Side-chain preferences of a minibinder modelled against gamma-hexachlorocyclohexane dehydrochlorinase

The starting design is a helical minibinder of 89 residues that rests its second and third helices against the bacterial enzyme gamma-hexachlorocyclohexane dehydrochlorinase. All structures and binding effects described here are predictions rather than measurements.

Target sequence: MSDLDRLASRAAIQDLYSDKLIAVDKRQEGRLASIWWDDAEWTIEGIGTYKGPEGALDLANNVLWPMFHECIHYGTNLRLEFVSADKVNGIGDVLLLGNLVEGNQSILIAAVFTDEYERRDGVWKFSKRNACTNYFTPLAGIHFAPPGIHFAPSGA

Starting binder sequence: GAEEIVKKAIEVLEELAEKEEIPKHQRDDLKFIAHMLKKGLARGADMSGMADIVEIGYTFVKGIKDKEVEKLRKKLKKLLDELEEELNK

Co-folded model of the target and the binder:
Amino acid sequence: MSDLDRLASRAAIQDLYSDKLIAVDKRQEGRLASIWWDDAEWTIEGIGTYKGPEGALDLANNVLWPMFHECIHYGTNLRLEFVSADKVNGIGDVLLLGNLVEGNQSILIAAVFTDEYERRDGVWKFSKRNACTNYFTPLAGIHFAPPGIHFAPSGA
Amino acid sequence: GAEEIVKKAIEVLEELAEKEEIPKHQRDDLKFIAHMLKKGLARGADMSGMADIVEIGYTFVKGIKDKEVEKLRKKLKKLLDELEEELNK
Repeated sequence: MSDLDRLASRAAIQDLYSDKLIAVDKRQEGRLASIWWDDAEWTIEGIGTYKGPEGALDLANNVLWPMFHECIHYGTNLRLEFVSADKVNGIGDVLLLGNLVEGNQSILIAAVFTDEYERRDGVWKFSKRNACTNYFTPLAGIHFAPPGIHFAPSGA
Repeated sequence: GAEEIVKKAIEVLEELAEKEEIPKHQRDDLKFIAHMLKKGLARGADMSGMADIVEIGYTFVKGIKDKEVEKLRKKLKKLLDELEEELNK
């Protein structure tokens, strides 16, 4: 693996890390489906494990999107370790600000993502994500976005 | 004490999470809350913070109309009230 290939691979994986968060927050089904291998597993501790693009859309449409009027993920501190030219392990932190549909309650979640990424036919995607929540609290404060409209279409 | 009340609240939340009368997404929300509370007990979390999480769990079932869900919801509300009294001593 050349230094250039390693740098390009790290950039592609960092885009995947951001793309998952953006796709969930902005409710972009196409983007969310495109970042997972067919055999990938996305586990949320305390909820379950979802397989491939279909599982990711199931989790989003049937669990995550109904839970929140709005959520915003801030992903940071992504560390990557090349296991091979085509396999990378990742660990990163996420802070989530959310407004729950039930009770119109704002919450803060801090979690750790433990990830595996694979390159197949020159393309990097997730092969595994485990989300482990380390902090969960209600927030007092003002939520300014109206319910159900926060993720306006592009150009709105 | 407060920890024992939280343990009882977890049991109620886990029972609610298995009620097919509750929509799947809300059952998954309840599973998540119960998991967070179990994790908090194992880590020695502050009981005031734990009470806040129990209250979120209660909110998830507050408006569900079903005879068996209502029974469990009332039990959860009683436990939440007891927990808040315990914490105000």

On binder helix 2, F32, I33 and M36 meet a largely hydrophobic strand surface formed by target I47, I109, T133 and F136. To either side, binder Q26 hydrogen-bonds to target E102 and binder K39 to the backbone of target T133. Helix 3 lies across target L100, E102, F136 and P138. Each mutant is made from, and compared with, the best design so far.

With K24Q/F32S/H35Y/D52T, the binder is expected to bind less tightly, and the starting design stays. The mutant cannot be placed reliably on the target. Serine lacks the ring that covered target I47, I109, T133 and F136, a plausible cause, although the other mutations may contribute.

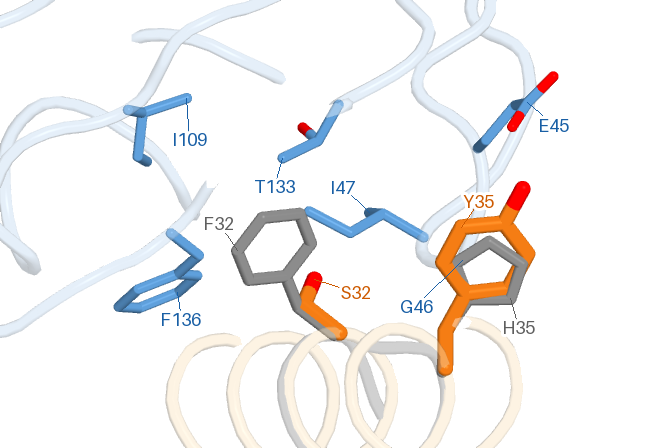
F32S and H35Y are laid onto the earlier pose near target I47, I109 and F136, with old side chains gray, new ones orange and target residues blue. The close-ups each come from a single predicted structure, whose polar contacts are dashed; the discussion ignores those that don't recur across predictions.

D28H, on helix 2, improves predicted affinity and is carried forward. Aspartate touched only target V63, whereas histidine also reaches I47, and its ring probably suits these nonpolar neighbours better than a carboxylate. Binder K24 also gains a salt bridge to target D58.

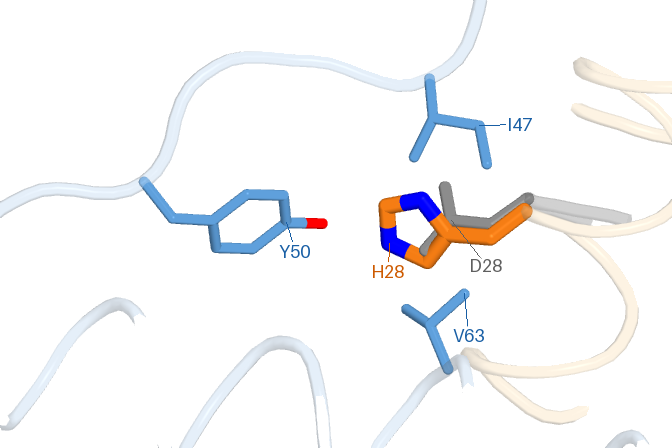
D28H is shown with target I47, Y50 and V63.

H28V/K31R/H35N/I53L makes the modelled hold neither tighter nor looser and is not kept. Valine and leucine preserve their predecessors' packing. Arginine loses lysine's hydrogen bond to the backbone of target I47, while asparagine gains one to that of target G46, so gains and losses may cancel.

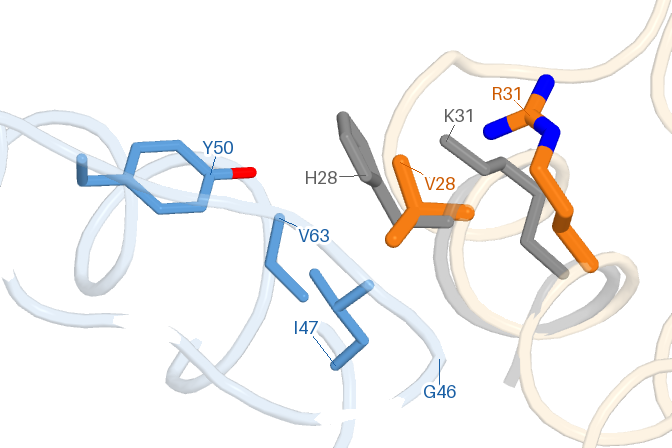
H28V and K31R are shown with target G46, I47, Y50 and V63.

Against the best design so far, Q26K is predicted to leave binding about unchanged. On helix 2, a hydrogen bond to target E102 becomes a salt bridge, perhaps worth no more once desolvation is paid for. Glutamine stays.

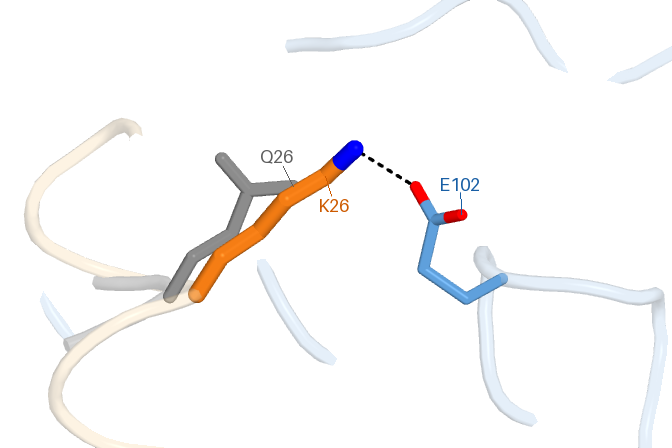
Q26K is shown with target E102.

The K39F mutant is computed to engage the target far less strongly and is dropped. In the best design so far, this helix 2 lysine forms a salt bridge with target E45 and a hydrogen bond with the T133 backbone. Phenylalanine can make neither, and no dependable pose emerges.

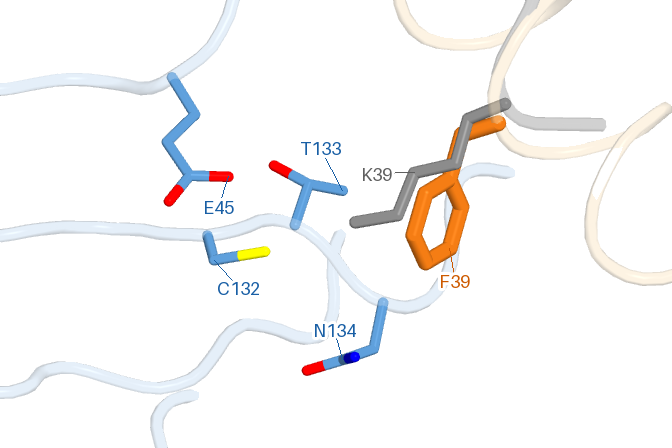
K39F is shown with target E45 and T133.

With H25Y, the binder is expected to bind about as tightly, so histidine stays. This helix 2 position keeps its contact with target P66 and adds V63, M67 and a hydrogen bond to E102. Losing a backbone hydrogen bond to target N62 may offset these gains.

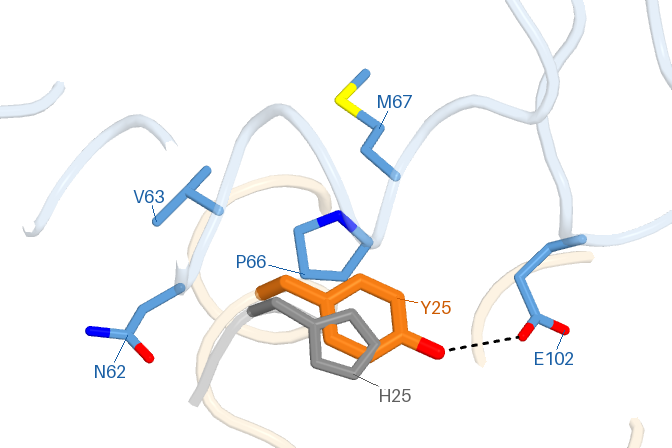
H25Y is shown with target N62, V63, P66, M67 and E102.

K39Y greatly weakens predicted affinity and is discarded. Its placement is uncertain, but a hydroxyl on a rigid, neutral ring seems a poor substitute for the flexible, charged side chain that reached both target E45 and T133.

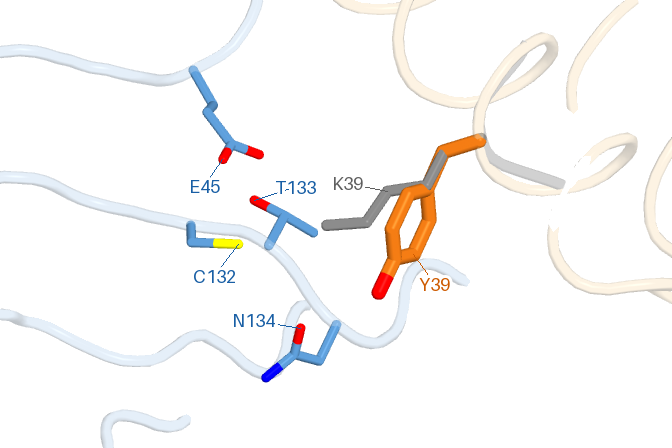
K39Y is laid onto the earlier pose near target E45 and T133.

K39E makes the modelled hold far looser, and lysine is retained. No trustworthy pose results. A carboxylate would presumably repel target E45, and it cannot donate a hydrogen bond to the T133 backbone.

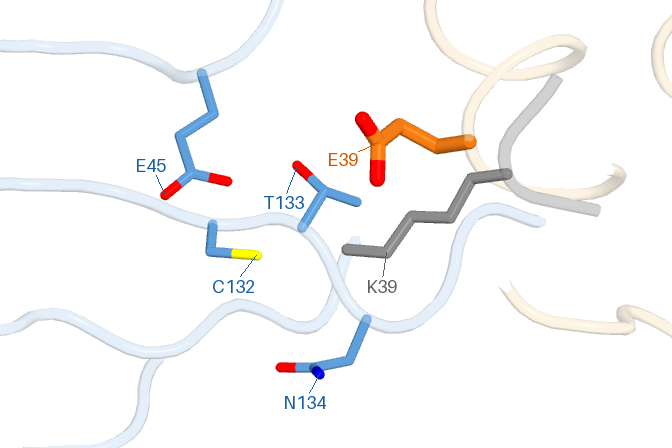
K39E is shown with target E45 and T133.

H35R/K39L/D52M/I53T is predicted to give a far poorer binder and is set aside. The mutations span both contacting helices, and their new contacts cannot be assigned. Losing binder K39 could suffice, given the single mutants, but threonine also puts a polar group where isoleucine met target F136.

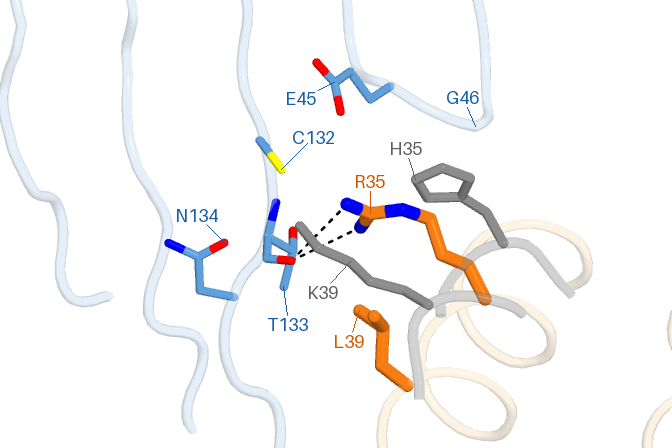
H35R and K39L are shown with target E45, G46 and T133.

The H35N mutant is computed to engage the target far less strongly and is not kept. The helix 2 histidine lay against target loop residues E45 and G46, and the mutant has no reliable pose. The same mutation was tolerated within H28V/K31R/H35N/I53L, a difference that the contacts do not explain.

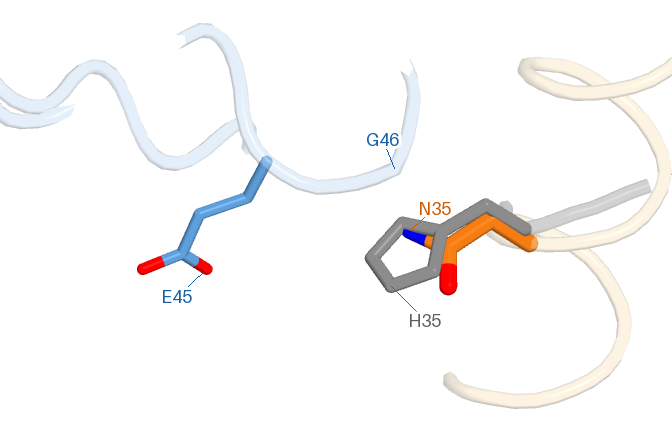
H35N is shown with target E45 and G46.

With E85K, the binder is expected to bind about as tightly, and glutamate stays. Neither side chain makes lasting contact with the target from this site on helix 4, which probably explains why reversing the charge matters so little.

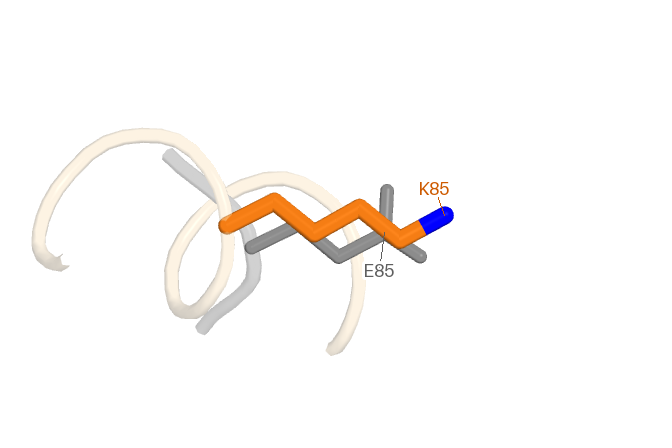
E85K is shown, with no target residue near enough to draw.

F60Q, on helix 3, improves predicted affinity and is carried forward with D28H. Phenylalanine lay against target L100 and E102. Glutamine gives up L100 but stays against E102 and hydrogen-bonds to its backbone. An amide seems to suit this polar loop better, even though binder I33 loses touch with target F136.

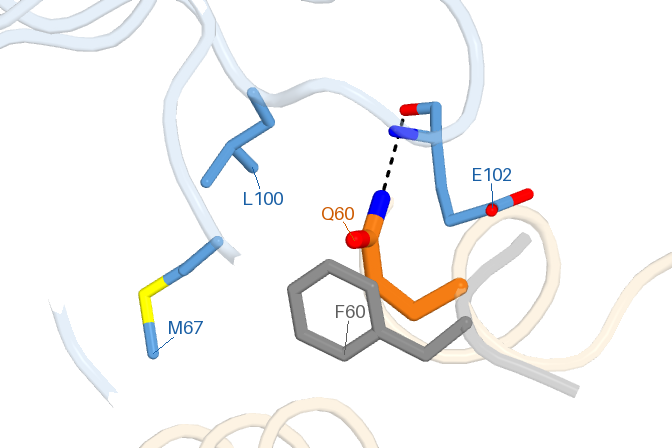
F60Q is shown with target M67, L100 and E102.

D29M makes the modelled hold far tighter and joins the best design so far. The helix 2 aspartate only grazed target M67 and L100, whereas methionine packs against both. A flexible, nonpolar chain probably fills a hydrophobic site where a charge was costly. Binder H25 and H28 also settle onto target M67, and binder I33 regains target F136, although the hydrogen bond from binder Q60 is lost.

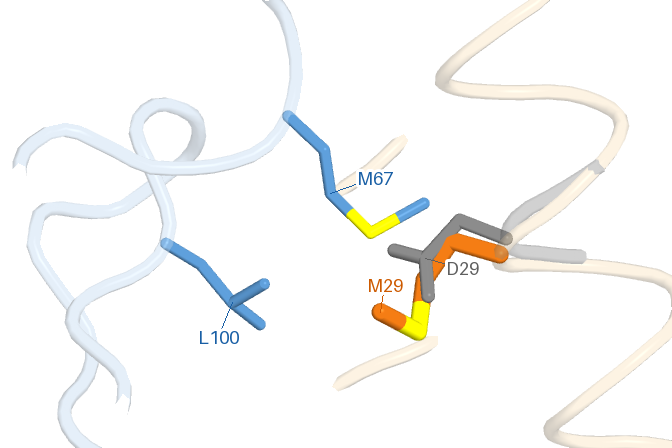
D29M is shown with target M67 and L100.

Against the best design so far, Q26K/K31R/H35L/I56F is predicted to give a poorer binder and is dropped. Phenylalanine on helix 3 reaches further, to target L100 and I107, but binder F32, I33 and D52 lose contact with target I47, F136 and P138, respectively. The bulky ring may lift its neighbours away. Arginine also forfeits the backbone hydrogen bond to target I47, so the cause is not isolated.

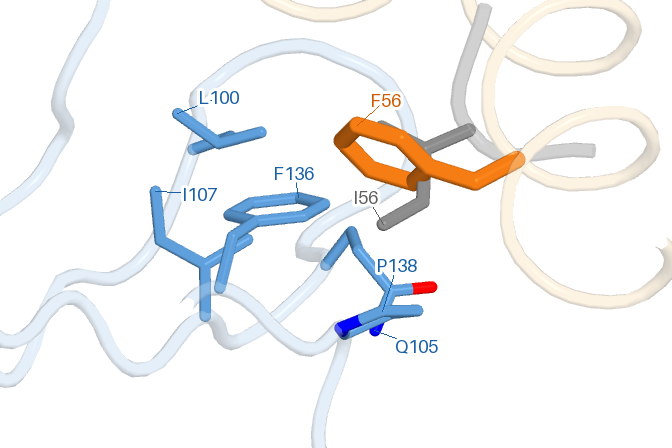
I56F is shown with target L100, Q105, I107, F136 and P138.

The K24L mutant is computed to engage the target about as strongly, and lysine stays. On helix 2, leucine loses the salt bridge to target D58 and merely brushes N62 and V63. Binder H28 gains a hydrogen bond to target Y50, and binder K39 regains its intermittent salt bridge to target E45, which may compensate.

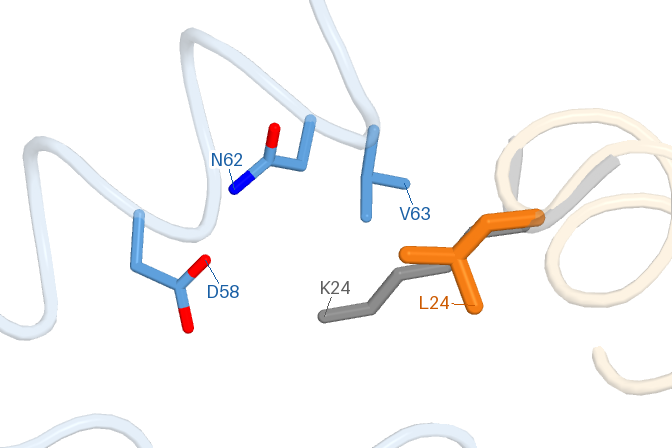
K24L is shown with target D58, N62 and V63.

With H28D, the binder is expected to bind about as tightly, and the reversion is not adopted. Aspartate loses target M67 but keeps V63 and, unlike at the start, I47. Histidine's earlier advantage seems to depend on context, perhaps fading once binder M29 secures this region.

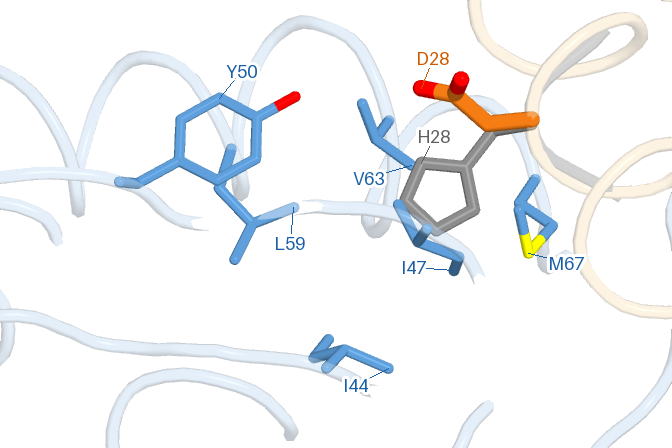
H28D is shown with target I47, Y50, V63 and M67.

H28A/F32Y/I33V/H35L, all on helix 2, improves predicted affinity and is carried forward whole. Tyrosine preserves the ring's packing and adds a hydrogen bond to target T133. Valine still meets target F136, leucine still covers target E45 and G46, and alanine makes only glancing contacts. The new hydrogen bond and a restored salt bridge from binder K39 to target E45 may help, but no single mutation can be credited.

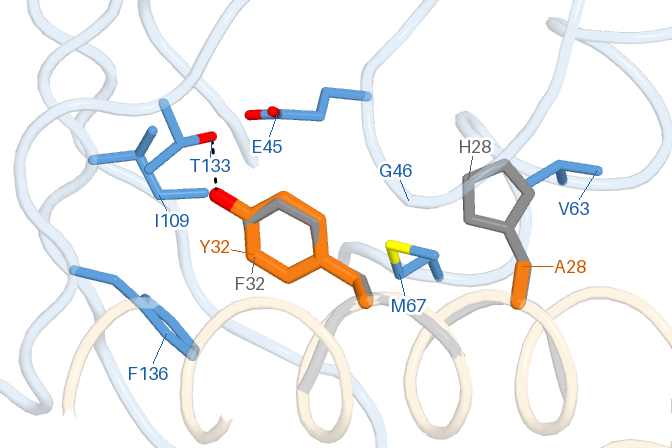
F32Y and H28A are shown with target V63, M67, I109, T133 and F136.

H25Y, in this background, makes the modelled hold neither tighter nor looser and is not kept. Both rings rest on target V63, P66 and M67, so tyrosine appears to add little.

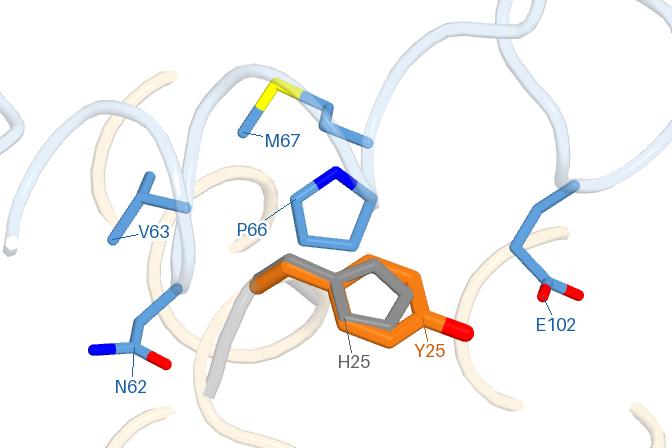
H25Y is shown with target V63, P66 and M67.

The best design overall carries D28A/D29M/F32Y/I33V/H35L/F60Q relative to the start. It is predicted to bind far more tightly, and its interface is modelled with confidence.

Final binder sequence: GAEEIVKKAIEVLEELAEKEEIPKHQRAMLKYVALMLKKGLARGADMSGMADIVEIGYTQVKGIKDKEVEKLRKKLKKLLDELEEELNK

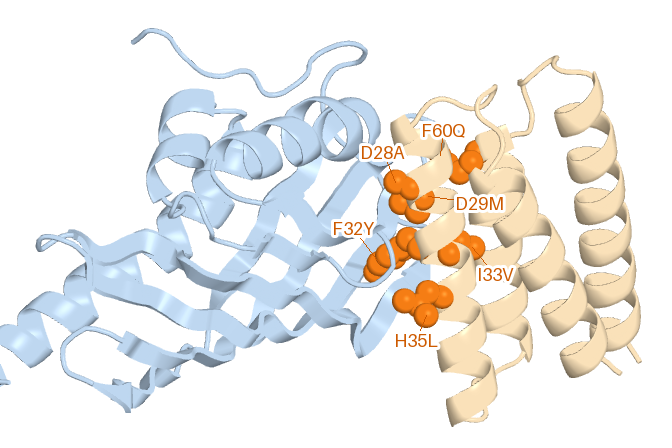
The final complex shows the target in pale blue and the binder in pale orange, with side chains that differ from the start as orange spheres.

The predictions favor a hydrophobic face on binder helix 2, bordered by polar anchors. Its central features are methionine at position 29 against target M67 and L100, and an aromatic ring at 32 over target I47, I109, T133 and F136. Moderately sized nonpolar side chains at binder positions 33, 36, 53 and 56 surround target F136. At the edges, the predictions favor lysine at 39 for target E45 and the T133 backbone, and glutamine at 60 and glutamine or lysine at 26 beside target E102. Binder positions 24, 25 and, depending on context, 28 tolerate change, while 35 accepts histidine or leucine but is unreliable with asparagine. The models argue most strongly against replacing binder K39 or leaving aspartate at 29 and, on the weaker evidence of combined mutations, against removing the ring at 32 or adding bulk at 56.